Side-chain swaps in a minibinder against a winged helix DNA-binding protein

The target is a winged helix DNA-binding protein from Bacillota, possibly a single domain of it: MYYEKLAEEFIHIRTRMLKSPQNQQISRAMQGEKAVLDFLMAHGKKAHPKELSRTLAVSSARIACILNHMEEKELVIRTADELDNRQTIVILTEKGAVISRKQHQELQRLIAQMLEDLGPEDADALLRITKKIADGFEKTEKIPGKERICD

The starting minibinder, which is the first parent sequence: SRAERNFREFLELLASTVDEAERILREVEATGDPGRRSRLRDELFSPISWADELAWFAIIGLVAAGNNPELARELASLKERLKEVMRRVN

All structures and binding outcomes here come from computation, and none has been measured.

Step 1 makes the binder swaps N6->H, F10->M and L71->F, and predicted affinity falls sharply. In the parent sequence, N6 on helix 1 rests against target Q113 and hydrogen-bonds to target D117, while binder F10 covers the hydrophobic target residues L110 and M114. L71, on helix 3, has no stable target contact. The variant cannot be placed reliably on the target, and no single swap can be blamed.

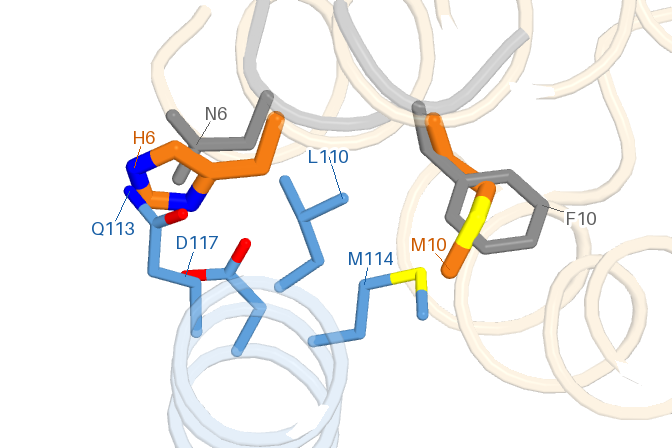
N6->H and F10->M, with old side chains in gray, new ones in orange, and target L110, Q113, M114 and D117 in blue. Only one of the repeated predictions is pictured each time, with dashes for its possible hydrogen bonds; a bond that most other predictions lack is treated as absent in the text.

Step 2, S38->D with I59->A, is predicted to be very damaging. Neither helix 2 residue touches the target consistently beforehand, and no dependable complex emerges afterward, so contacts do not explain the loss. The parent sequence stays.

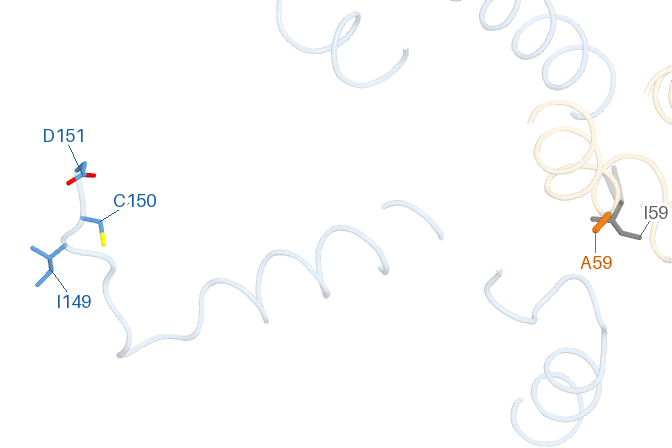
I59->A, shown with target I149, C150 and D151.

Step 3 combines W50->Q, K79->N and M86->I. Predicted affinity falls, and the swaps are dropped. W50 on helix 2 spreads across target K34, Q103 and L107, whereas glutamine reaches only K34. On helix 3, position 79 stays out of contact and I86 meets target M30 as methionine did. Losing the broad indole ring is the likeliest cause, and new contacts from binder E9 to target R109, L110 and Q113 do not compensate.

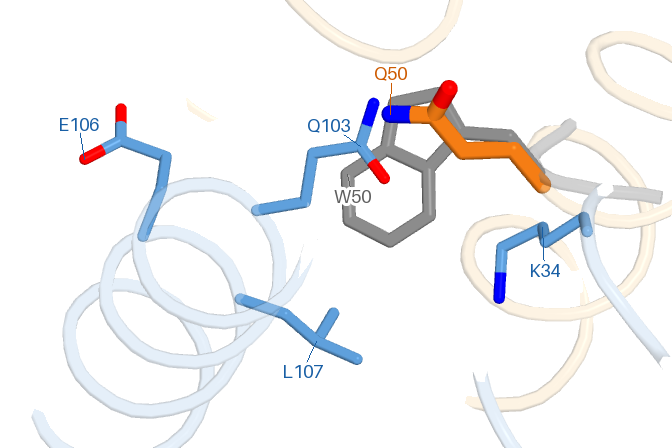
W50->Q, shown with target K34, Q103, E106 and L107.

Step 4 tries D52->T, K79->R and M86->F, with a steep fall in predicted affinity. Binder D52 forms a salt bridge with target R14, and both D52 and binder M86 lean on target M30. Threonine cannot supply that charge, which may matter, but the variant has no trustworthy bound structure and the other swaps could contribute.

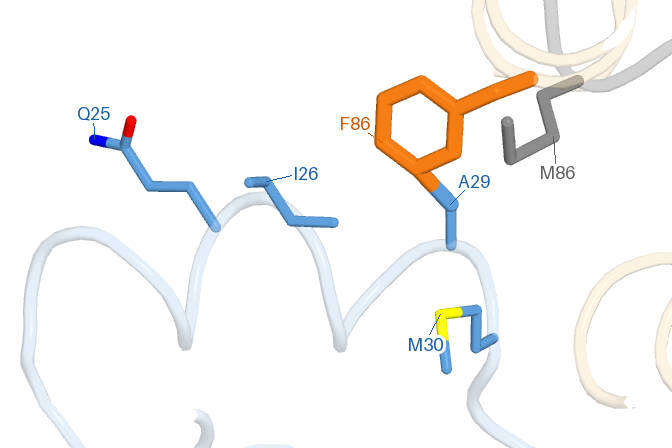
M86->F, shown with target Q25, I26, A29 and M30.

Step 5, N6->H with S49->A, is predicted to be tolerated, with no clear gain. Histidine preserves the contact with target Q113 and the hydrogen bond to target D117, and also lies against the latter. A49 still touches target K34, suggesting that the serine hydroxyl is dispensable. Binder D42 loses contact with target H69. The parent sequence is retained.

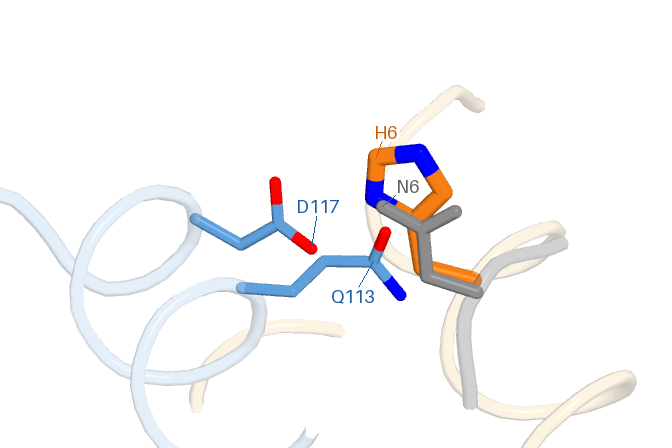
N6->H, shown with target Q113 and D117.

Step 6 pairs E43->D with W56->F and is predicted to be advantageous. On helix 2, E43 has no lasting partner, but the shorter aspartate hydrogen-bonds to target H69 and forms a salt bridge with target K73, despite the nearby negative charge of target E33. F56 keeps tryptophan's contacts with target R14 and M17 using a smaller ring. The new polar contacts plausibly explain the gain, although neither swap is tested alone. Both enter the parent sequence.

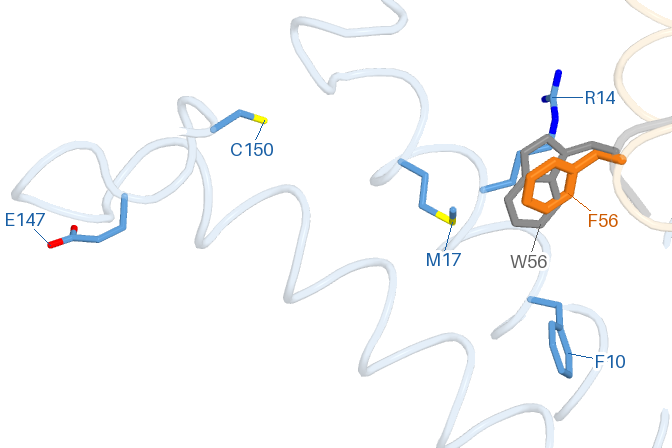
W56->F, shown with target F10, R14, M17, E147 and C150.

Step 7 introduces N6->V, A58->Y and A64->Y, and predicted affinity drops far below that of the new parent sequence. Beforehand, binder A58 grazes target M114 and binder A64 sits against target D117 and L118. Tyrosines may be too large here, and valine cannot make the side-chain hydrogen bond to D117. With no reliable placement of the variant, both ideas remain inferences.

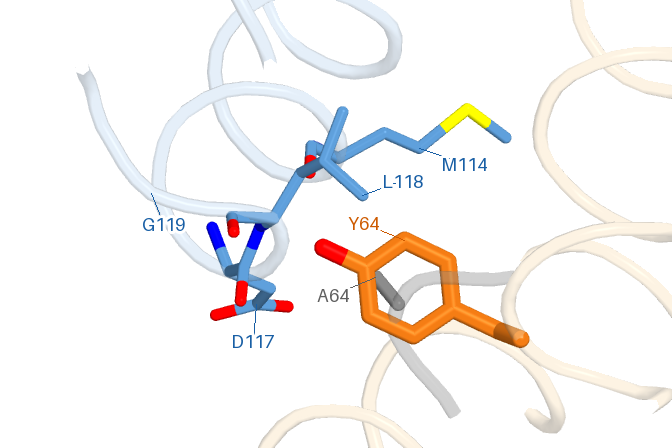
A64->Y, with the variant laid onto the parent's pose, beside target M114, D117, L118 and G119.

Step 8 makes E53->D, F56->V and V63->F, a set predicted to be strongly damaging. D53 retains the salt bridges to target R14 and K34 and the contact with target L107, but no longer packs along R14. V56 loses target M17, and F63 only brushes target L118, where valine fitted closely. On helix 1, binder F7 and F10 lose target M114 and L110 respectively, though binder L13 picks up L110. Keeping the charge pairs seems insufficient when the packing around them loosens.

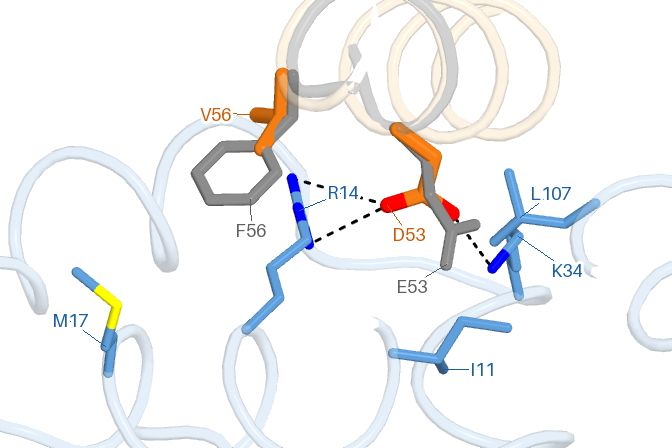
E53->D and F56->V, shown with target I11, R14, M17, K34 and L107.

Step 9, N6->H with G32->E, leaves predicted affinity about level. H6 touches and hydrogen-bonds to both target Q113 and D117, while binder loop position 32 makes no steady contact in either form. Histidine again looks like a fair substitute for asparagine, but neither swap is carried forward.

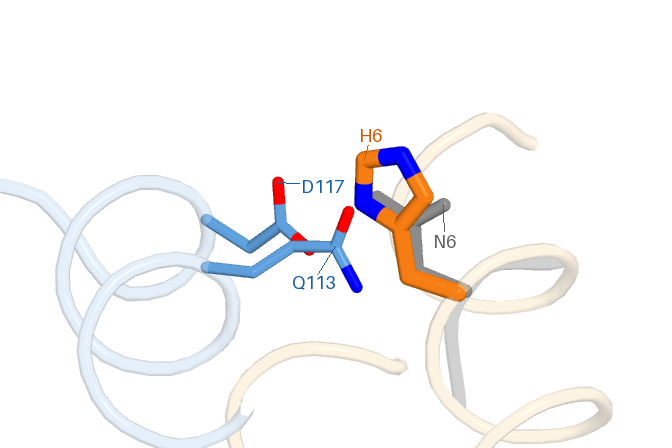
N6->H beside target Q113 and D117.

Step 10 applies F10->M and E53->L, and predicted affinity falls heavily. In the parent sequence, binder F10 lies on target L110 and M114, and binder E53 bridges the positive charges of target R14 and K34. The variant yields no convincing complex. Leucine could suit neighboring target L107, but it cannot pair with either charge, which makes it a likely cause.

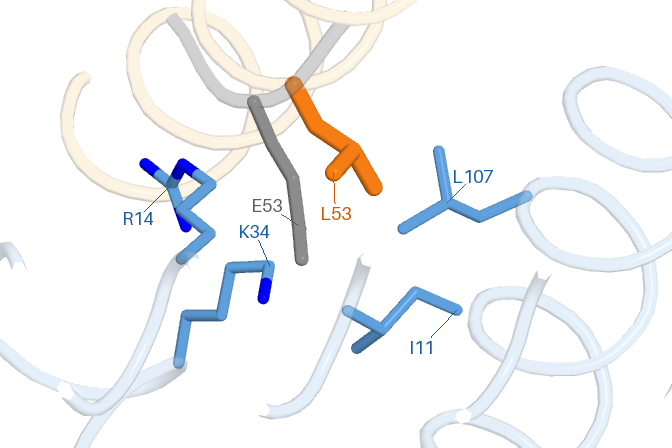
E53->L, with the variant laid onto the parent's pose, beside target I11, R14, K34 and L107.

Step 11, D43->Q with F45->L, is predicted to do substantial damage. Neutral Q43 gives up the hydrogen bond to target H69 and the salt bridge to target K73. L45 settles on target M30, where phenylalanine only skimmed target A29, M30, Q31 and R62, and binder L13 gains target L110. Since packing is added elsewhere, the lost aspartate is the more plausible explanation.

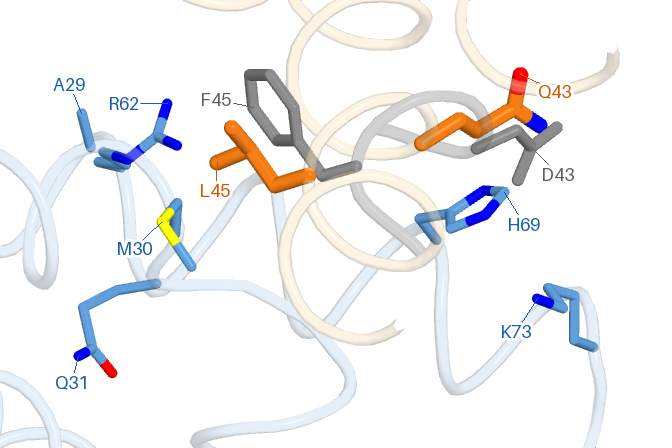
F45->L and D43->Q, shown with target A29, M30, Q31, R62, H69 and K73.

Step 12 tests D43->A and E53->P, giving a large fall in predicted affinity. The swaps remove the acids that pair with target K73 and with target R14 and K34, and no bound arrangement is modelled with confidence. Proline also lacks a backbone amide hydrogen and may distort helix 2, which holds most of the interface.

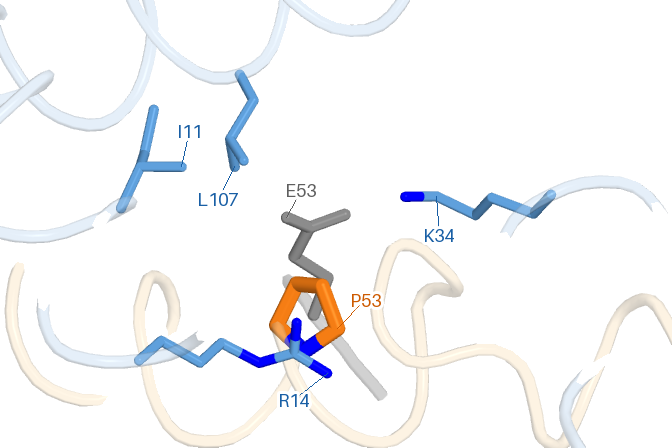
E53->P, with the variant laid onto the parent's pose, beside target I11, R14, K34 and L107.

Step 13 combines D52->N and I60->Q and is predicted to be severely damaging. Asparagine keeps the shape of D52 without the charge that pairs with target R14. Glutamine puts a polar amide where I60 nestles among target M114, L115 and L126. Either mismatch could be responsible, and the variant's placement is too uncertain to tell.

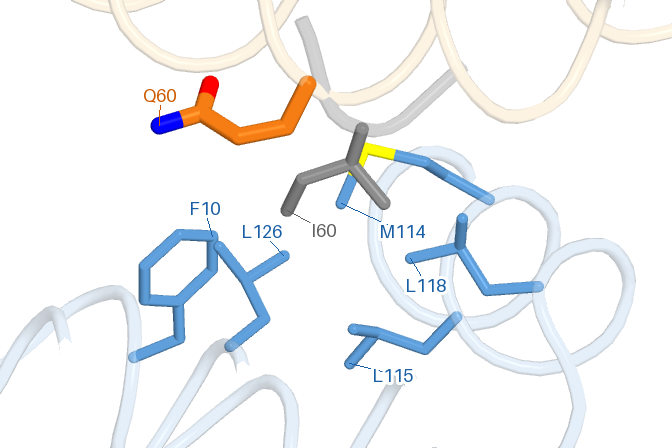
I60->Q, shown with target F10, M114, L115, L118 and L126.

Step 14 makes N6->H, F10->M and E12->R, all on helix 1, and predicted affinity rises. H6 keeps asparagine's contacts and adds packing against target D117, while flexible, hydrophobic M10 covers target L110 and M114 as phenylalanine did. Binder E9 gains a hydrogen bond to target Q113, and binder F7 loses target M114. Position 12 has no stable target contact before or after, so any effect of its charge reversal is probably indirect. All three swaps join the parent sequence, with the credit unresolved. The first two also appear in step 1, which casts suspicion on L71->F there, although the backgrounds differ.

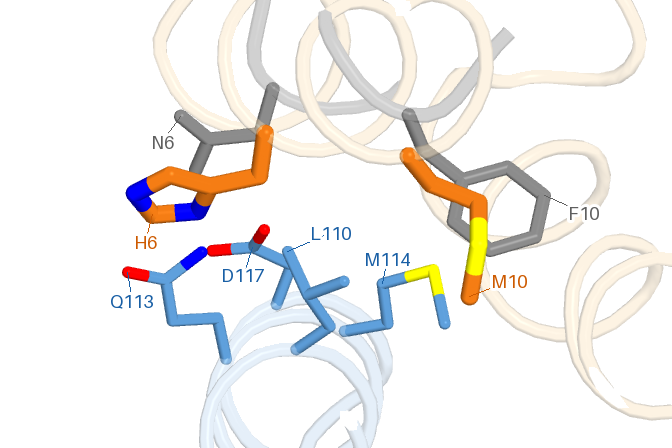
N6->H and F10->M, shown with target L110, Q113, M114 and D117.

Step 15 tries H6->N, D43->E and W50->F, and predicted affinity falls a long way. The variant has no dependable docked structure. Asparagine and histidine have looked interchangeable at position 6, so the other swaps are likelier causes. Glutamate at 43 previously failed to engage target H69 and K73, and phenylalanine offers less surface than tryptophan to span target K34, Q103 and L107.

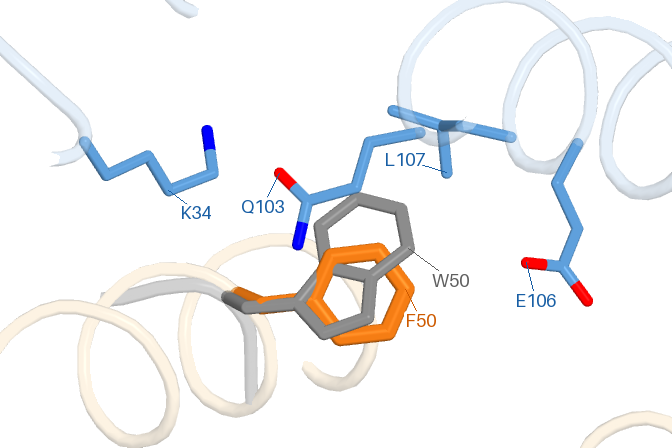
W50->F, with the variant laid onto the parent's pose, beside target K34, Q103, E106 and L107.

Step 16, E9->F with D42->W, is predicted to be highly damaging. F9 still touches target L110 but forfeits the salt bridge to target R109 and the hydrogen bond to target Q113. W42 lies against target I66 and H69, without aspartate's salt bridge to target R62. Binder M10 also loses target L110, and binder R39 loses its packing and backbone hydrogen bond with target H69. Aromatic bulk appears a poor trade for these charge pairs.

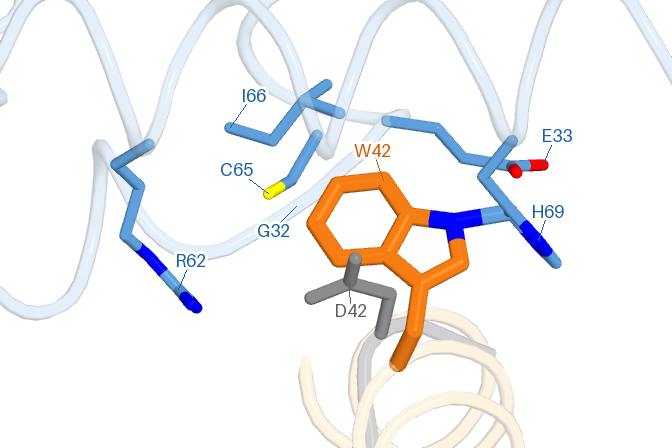
D42->W, shown with target G32, E33, R62, C65, I66 and H69.

Step 17 introduces W50->V and E53->V, and predicted affinity falls sharply. No credible complex is obtained. Valine has neither tryptophan's reach across target K34, Q103 and L107 nor glutamate's charge for target R14 and K34. Its branching near the backbone may also weaken helix 2.

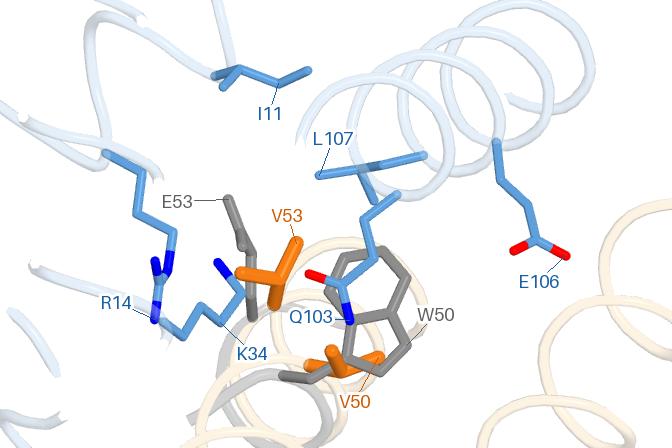
E53->V and W50->V, with the variant laid onto the parent's pose, beside target I11, R14, K34, Q103, E106 and L107.

The best design is the parent sequence from step 14, carrying N6->H, F10->M, E12->R, E43->D and W56->F. Its predicted affinity is far above that of the start, and its interface is modelled with confidence.

Its sequence: SRAERHFREMLRLLASTVDEAERILREVEATGDPGRRSRLRDDLFSPISWADELAFFAIIGLVAAGNNPELARELASLKERLKEVMRRVN

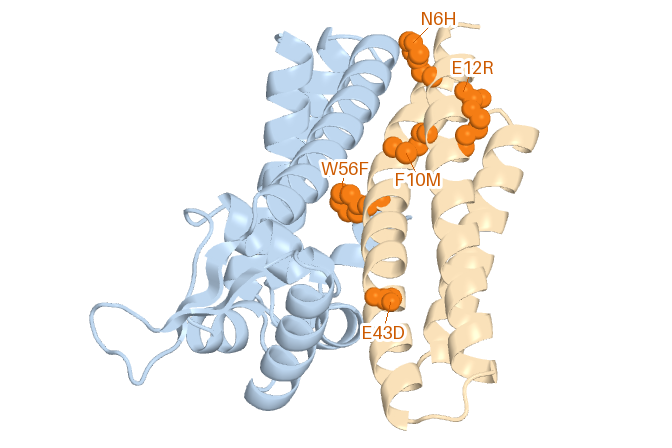
The whole final complex, with the target in pale blue, the binder in pale orange, and side chains that differ from the start as orange spheres.

Against this target, the predictions favor a helix 2 whose acids meet the target's basic residues: binder D42 with R62, D43 with K73, D52 with R14, and E53 with R14 and K34. Length seems to matter as well as charge, with aspartate preferred at 43 and glutamate at 53. They also favor hydrophobic packing along the same helix: tryptophan at 50 over target K34, Q103 and L107, an aromatic ring at 56 against target R14, and isoleucine at 60 among target M114, L115 and L126. Binder F57, never varied, lies on target F10, I11, R14, L107 and I111, while the binder's compact V63 and A64 fit against target L118.

On helix 1, the predictions favor a hydrogen-bond donor at 6 for target D117, an acid at 9 for target R109, and methionine or phenylalanine at 10 for target L110 and M114. They argue against neutralizing the interface acids, shrinking W50, making position 60 polar, putting proline in helix 2, or placing large rings at 58, 63 and 64. Because every swap comes with others, these preferences for individual positions remain inferences.